Scientist: What surface of the target does this antibody Fv cover?

Colleague: The target is a D-ribose pyranase from Spiroplasma helicoides. The heavy chain (HC) lies across exposed strands and an adjoining helix, where nonpolar side chains sit among charged ones. The light chain (LC) covers the neighbouring helices and a loop. Every structure and binding effect here is computed, and none is measured.

Scientist: The target sequence is: MLKSNFINSNILEVVSKMGHFDTICICDAGLPIPKEVVRIDLSYVKGKPPFLDLVNSFAEIFSFQKVILASEIKTENSENLNALKKIIDPNKMEFLPHEDFKKLTKNCVAIIRTGECTKFSNIILESGVNF

The starting Fv is: VH: EVQLQQSGPELVQPGASVKISCKTSGYTSIRDWTHWVKQSHGKSLEWIGGIFPAIDYTSYKQSFKDKATLTVDKSSSTAYMELNSLTSEDSAVYYCATEKFHYWGQGTLVTVSA VL: DILLTQSPAILSVSPGERVSFSCRASQSVDDDLHWFQQRINGSPRLLIEYATKLASGIPSRFSGSGSGTDFTLTINSVESEDIADYYCQQSFGEPLTFGSGTKLEIK

Modelled complex:
Amino acid sequence: MLKSNFINSNILEVVSKMGHFDTICICDAGLPIPKEVVRIDLSYVKGKPPFLDLVNSFAEIFSFQKVILASEIKTENSENLNALKKIIDPNKMEFLPHEDFKKLTKNCVAIIRTGECTKFSNIILESGVNF
Amino acid sequence: EVQLQQSGPELVQPGASVKISCKTSGYTSIRDWTHWVKQSHGKSLEWIGGIFPAIDYTSYKQSFKDKATLTVDKSSSTAYMELNSLTSEDSAVYYCATEKFHYWGQGTLVTVSA
Amino acid sequence: DILLTQSPAILSVSPGERVSFSCRASQSVDDDLHWFQQRINGSPRLLIEYATKLASGIPSRFSGSGSGTDFTLTINSVESEDIADYYCQQSFGEPLTFGSGTKLEIK
Repeated sequence: MLKSNFINSNILEVVSKMGHFDTICICDAGLPIPKEVVRIDLSYVKGKPPFLDLVNSFAEIFSFQKVILASEIKTENSENLNALKKIIDPNKMEFLPHEDFKKLTKNCVAIIRTGECTKFSNIILESGVNF
Repeated sequence: EVQLQQSGPELVQPGASVKISCKTSGYTSIRDWTHWVKQSHGKSLEWIGGIFPAIDYTSYKQSFKDKATLTVDKSSSTAYMELNSLTSEDSAVYYCATEKFHYWGQGTLVTVSA
Repeated sequence: DILLTQSPAILSVSPGERVSFSCRASQSVDDDLHWFQQRINGSPRLLIEYATKLASGIPSRFSGSGSGTDFTLTINSVESEDIADYYCQQSFGEPLTFGSGTKLEIK
């Protein structure tokens, strides 16, 4: 049986195939997901699972060198941004306008949807190298 | 070690254009931000704009939107800034810098003669 | 645009003295305030990022404090190599902006 605390088979399948520079998105309940991108929908009711819970657990198993967020999070959801800064070194954070963030999601290998209902709770993680 | 090497000094006539290059070595991802900064003699630093090549996103300070054009050649790891319609007020040292401003080029002096 | 006001314009101190540089933002920038050193004929050099974090390779005599609108850079014991101009810069919002600078002179 898998020894990792992270057990979601759909996420683990995608992550095991990712190489350097590949990207994956974790999003709130409202983010539009392009039809051509793999959708991993974890939401079941409003607020569940929370965005920060998934990001925290995902960071334990995924080596990333950069993350991208919408600039609007700074003013519209500073609480979640401050919590993210406890999980992720601010030096790895890049900010783009939300409209440009959405364009970048088309390049992700998958988009993992949470039940998060607070504004701009969306993050793109770019794979680093762990060897 | 990351290094940003800028093109050499420029002496130009008013109304001309100049294109400054910024070549990155030791840095493994040209997909990241390149920022451009102006410093007139004896004055502070002024952000001109930045380019994020991963999605061809370019952002400019409003006062430079009609003055500067930022581009990147990914194959040569070289960023460019073109300044048009030069006046004496454009005489300055111009820097390129990496994401988060951890590394800076050596600067390019542009002198616009009267 | 977020205006950064640095004061004073010139600091003149003796070697070994403690010196502080002030930066005030026209609106809150949270902790997205960074400090740079520029020696004569040199490029800017990052000293402090995110208000308080010492950048890699920077001596521990440098420190930063503050949040929101009021920020301070401190050199505990000034050395002769610290002769430079010092700038604050905010990354909270575009356009990114720099302060007017403070020149440090050593007597």

Numbering runs sequentially along each chain, and each mutant is compared with the parent sequence, the best design so far. What happens with HC E99G and LC D30S together?

Colleague: Computed binding goes up. HC E99, in CDR-H3, sits against target E94, like charge beside like charge, whereas glycine makes no steady contact. In CDR-L1, LC D30 grazes target K74, and serine grazes N82 and K85. Relief of repulsion is a plausible reason, though neither substitution is tested alone. Both enter the parent sequence.

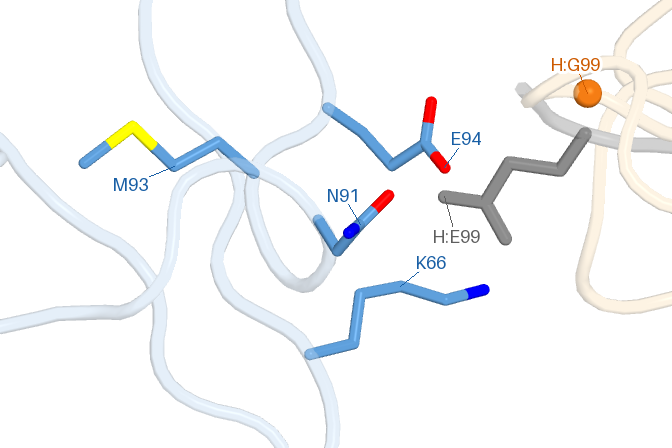
HC E99G near target K66, N91, M93 and E94, with the old side chain gray, the new one orange and target residues blue. Throughout, dashed lines are the polar contacts of just the one model drawn; the discussion ignores those that don't recur across predictions.

Scientist: What about HC R31K with LC F92N?

Colleague: The pair is predicted to weaken binding greatly. HC R31, in CDR-H1, rests on target F21, hydrogen-bonds to K66 through backbone and forms a salt bridge with E126. Lysine keeps the charge but holds none of these. In CDR-L3, asparagine retains the backbone hydrogen bond from LC F92 to target K74 but loses the ring's packing on K74 and T75. Either loss could matter.

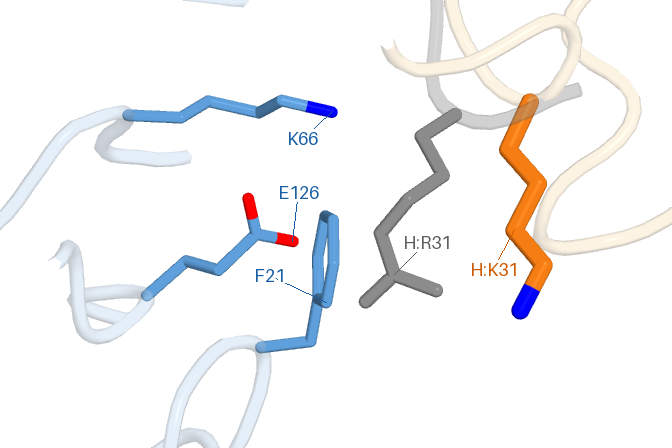
HC R31K with target F21, K66 and E126.

Scientist: And HC F52L with LC Y50T?

Colleague: That is expected to hurt badly. In the parent sequence, HC F52 in CDR-H2 lies against target L96, while LC Y50 in CDR-L2 covers target P90 and N91 and hydrogen-bonds to the P90 backbone. With both rings gone, the mutant has no reliable docked structure, so its contacts cannot be read.

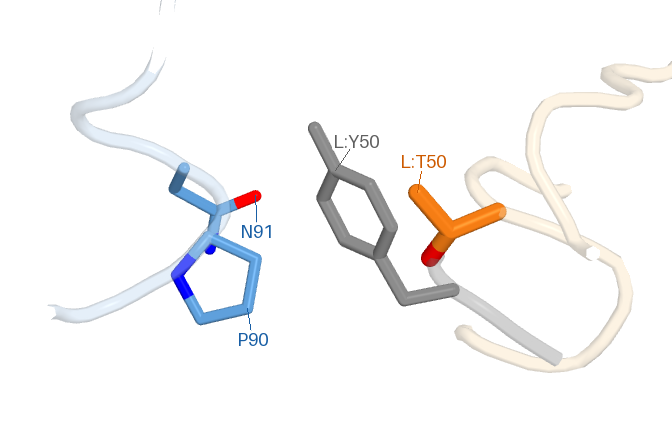
LC Y50T with target P90 and N91.

Scientist: How does LC S30H fare?

Colleague: It is predicted to diminish binding. Serine brushes target N82 and K85, and the larger histidine brushes K74 and S78. Such faint contacts don't explain the drop.

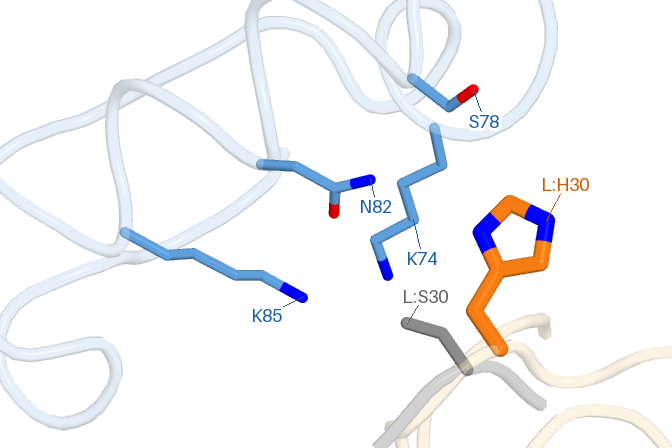
LC S30H with target K74, S78, N82 and K85.

Scientist: What does LC Y50R do?

Colleague: Computed binding goes down. Arginine still leans on target P90 but gives up the backbone hydrogen bond and the packing on N91. HC K100 and framework residue LC E49 also lose their contacts with target N91, and LC D32 loses a salt bridge to target K85. A long, charged side chain may unsettle this patch.

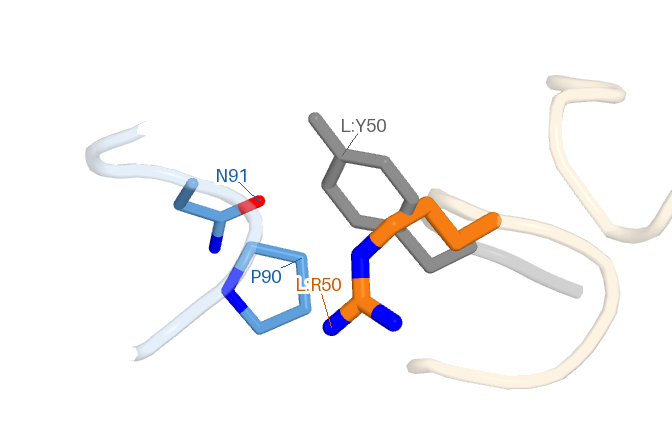
LC Y50R with target P90 and N91.

Scientist: And HC Y57L?

Colleague: It is predicted to strengthen binding. This CDR-H2 tyrosine lies on target L96, P97 and D100, and leucine keeps L96 and D100. Around it, HC F52 gains target L104, while HC I55 leaves L96. HC W33 trades its hydrogen bond to target E94 for one to the F95 backbone, and HC R31 shifts its packing from target F21 to T23. A compact nonpolar side chain perhaps lets the HC loops seat better. HC L57 joins the parent sequence.

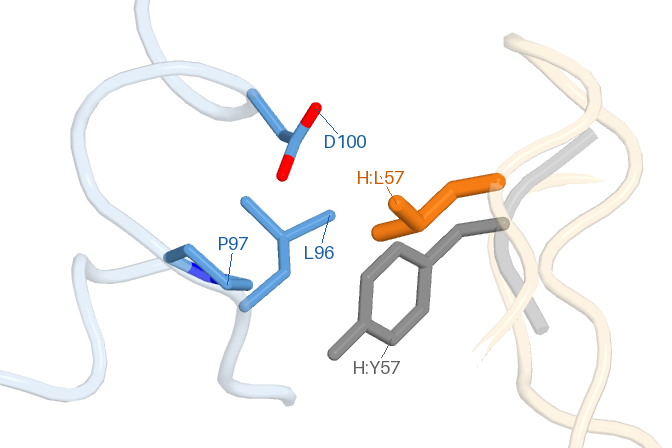
HC Y57L with target L96, P97 and D100.

Scientist: What comes of LC D32S?

Colleague: It is predicted to be harmless, with no clear gain. This CDR-L1 aspartate now only skims target K74 and K85, and serine has no steady contact, so there seems little to lose. The parent sequence stays.

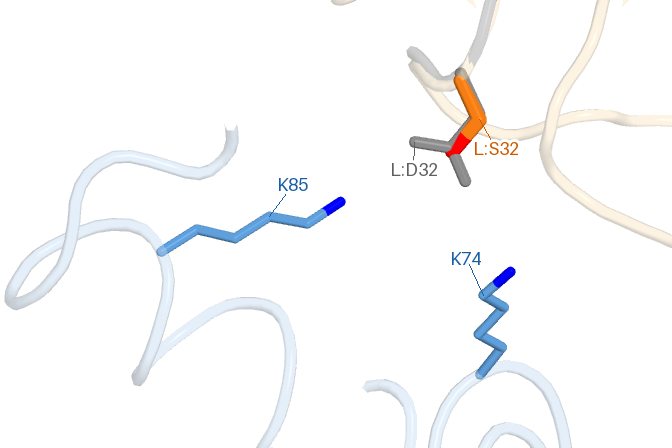
LC D32S with target K74 and K85.

Scientist: Suppose HC D32Y is combined with HC L57Y?

Colleague: Together they are predicted to be harmful. In CDR-H1, HC D32 sits near the like charge of target E94. Tyrosine there packs against target K66, E94 and E126 and hydrogen-bonds to E126. HC Y57 regains target P97, but HC R31 loses T23 and its hydrogen bond to the F21 backbone. Undoing the earlier leucine substitution may outweigh the added contacts.

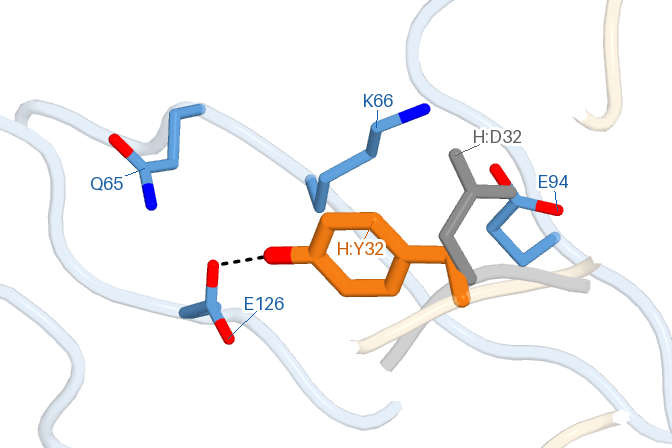
HC D32Y with target Q65, K66, E94 and E126.

Scientist: What about HC L57Y with HC K100N?

Colleague: Computed binding goes down sharply. HC K100, in CDR-H3, packs against target N91 and hydrogen-bonds to the M93 backbone, while asparagine bonds only to the N91 backbone. HC Y57 again reaches target P97, and HC R31 again loses T23. A new salt bridge from LC D32 to target K74 doesn't appear to compensate.

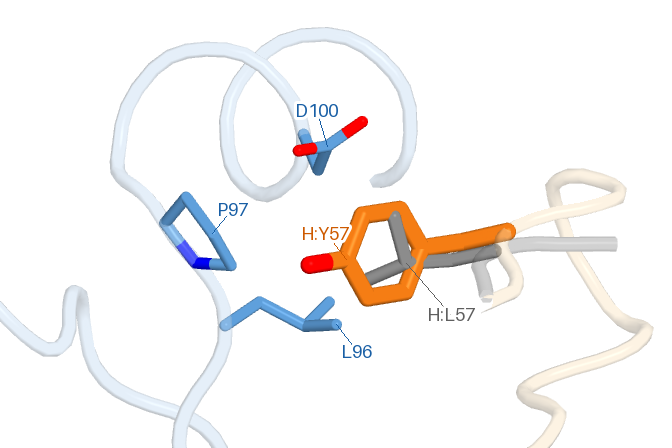
HC L57Y with target L96, P97 and D100.

Scientist: And HC L57Q?

Colleague: Glutamine is expected to hurt. It touches target L96 and D100 as leucine does, but a polar amide is probably a poorer partner for L96. HC R31 and HC W33 also lose their hydrogen bonds to the backbone of target F21 and F95, slipping back toward their earlier arrangement.

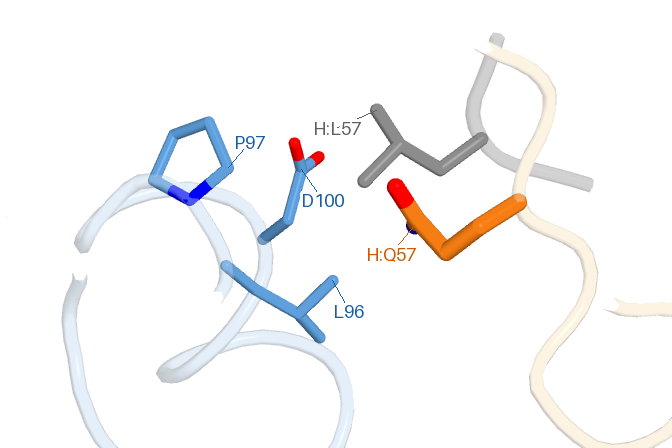
HC L57Q with target L96, P97 and D100.

Scientist: How does HC G99L do?

Colleague: Computed binding is about unchanged. Leucine just grazes target K66, where glycine had no steady contact, and HC Y27 picks up target F21. The position apparently accepts either uncharged residue, and the parent sequence keeps glycine.

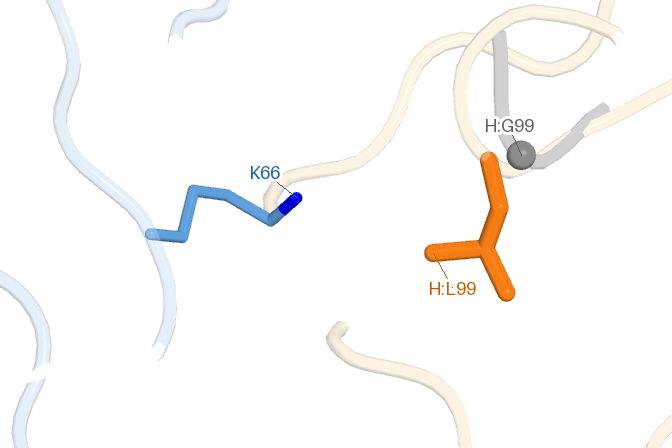
HC G99L with target K66.

Scientist: What happens with HC A54N and LC Y50F?

Colleague: They are predicted to diminish binding severely. In CDR-H2, alanine and asparagine alike hardly touch target L104. LC F50 still covers target P90 and N91 but lacks the hydroxyl for the P90 hydrogen bond. HC R31 and HC W33 lose their bonds to the target backbone too, although HC K100 gains a salt bridge to target E94. The cost can't be assigned to either substitution.

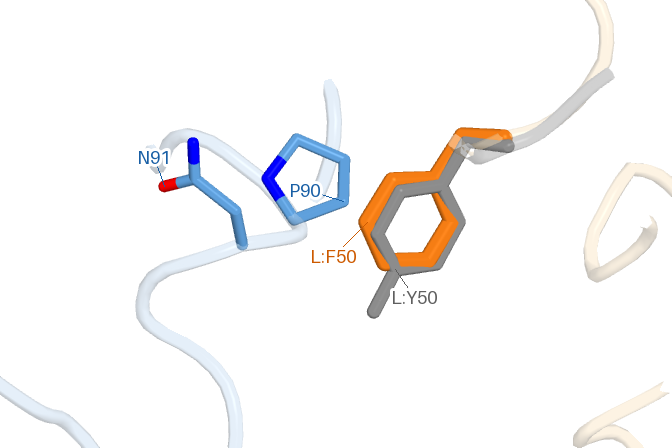
LC Y50F with target P90 and N91.

Scientist: And HC D32Y with HC F52L?

Colleague: This mutant is predicted to be very harmful. HC Y32 packs only on target K66. HC F52 spans target L96 and L104, whereas leucine scarcely reaches L96. HC I55 also loses target D100, and HC W33 its bond to F95. Poorer coverage of the two target leucines is a likely cause, though the pairing leaves that open.

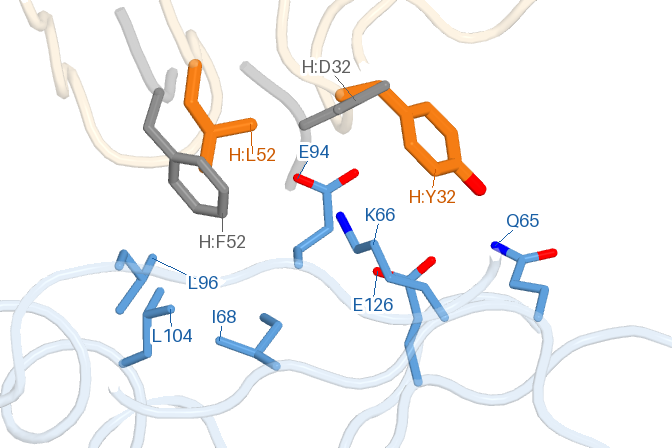
HC D32Y and HC F52L with target Q65, K66, I68, E94, L96, L104 and E126.

Scientist: What does LC Y50I do?

Colleague: It is predicted to leave binding about the same, so the parent sequence stands. Isoleucine rests on target P90 without the hydrogen bond or the N91 contact, while LC D32 gains a salt bridge to target K74. The hydrogen bond therefore looks dispensable, and its loss alone is unlikely to explain the other mutants at this position.

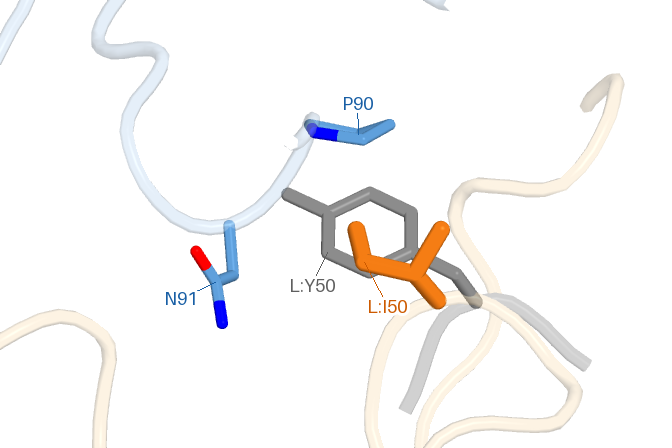
LC Y50I with target P90 and N91.

Scientist: How about HC L57Y with LC K53Q?

Colleague: The combination is predicted to weaken binding. LC K53, in CDR-L2, forms a salt bridge with target D89, while neutral glutamine only skims D89, P90 and N91. HC Y57 regains target P97 as HC R31 and HC W33 lose their bonds to the target backbone. Since tyrosine is already the poorer choice there, the salt bridge's worth is unclear.

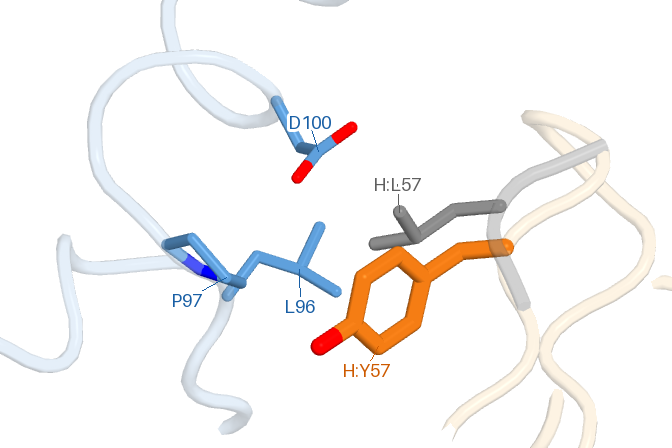
HC L57Y with target L96, P97 and D100.

Scientist: And HC F52V?

Colleague: Computed binding goes down steeply, and no dependable bound arrangement emerges. Valine is probably too short to replace the ring across target L96 and L104. As a lone substitution, it implicates this position directly.

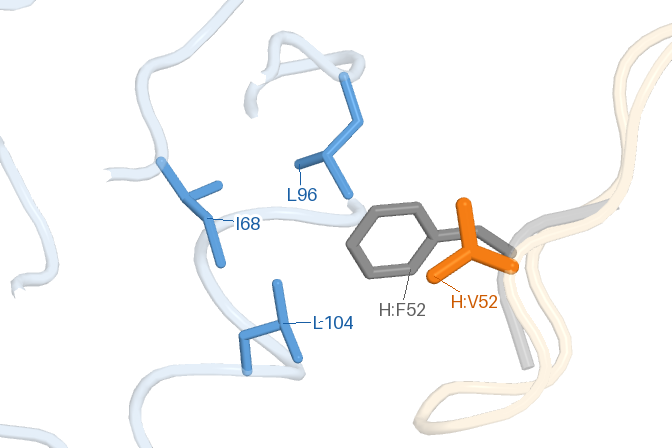
HC F52V laid onto the parent sequence's pose, with target I68, L96 and L104.

Scientist: What about HC K100N alone?

Colleague: It is expected to neither help nor hurt, and isn't kept. Asparagine gives up lysine's packing on target N91 but hydrogen-bonds to the backbone of both N91 and M93, which may make up for it. The large drop with HC L57Y thus seems to need that second substitution.

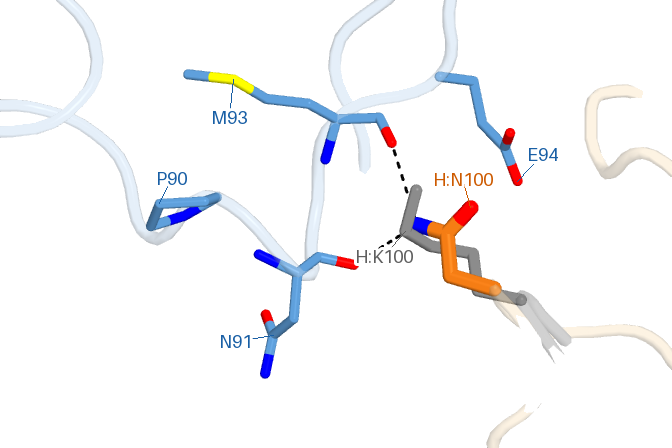
HC K100N with target P90, N91, M93 and E94.

Scientist: Which design comes out best overall?

Colleague: The one carrying HC Y57L, HC E99G and LC D30S. It is predicted to bind far better than the start, with a confidently modelled interface.

Its sequence is: VH: EVQLQQSGPELVQPGASVKISCKTSGYTSIRDWTHWVKQSHGKSLEWIGGIFPAIDLTSYKQSFKDKATLTVDKSSSTAYMELNSLTSEDSAVYYCATGKFHYWGQGTLVTVSA VL: DILLTQSPAILSVSPGERVSFSCRASQSVSDDLHWFQQRINGSPRLLIEYATKLASGIPSRFSGSGSGTDFTLTINSVESEDIADYYCQQSFGEPLTFGSGTKLEIK

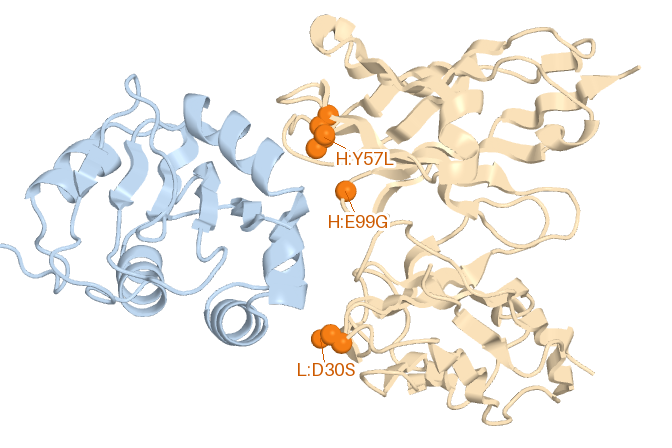
The whole final complex, with the target pale blue, the binder pale orange and side chains that differ from the start as orange spheres.

Scientist: So what does this target want from a binder?

Colleague: The predictions favor nonpolar cover for target L96 and L104, with an aromatic ring at HC 52 and leucine at HC 57. They favor tyrosine or isoleucine at LC 50 against target P90, a hydrogen-bond donor at HC 100 facing the M93 backbone, and, less certainly, an uncharged HC 99 beside target E94.

HC R31 at target E126, LC F92 on target K74 and T75, and LC K53 at target D89 look worth keeping, though each is changed only in a pair. HC W33 at target F95 and LC D31 at target K85 also form part of the interface but are untested. The predictions argue against a smaller side chain at HC 52, tyrosine or glutamine at HC 57, arginine at LC 50 and histidine at LC 30.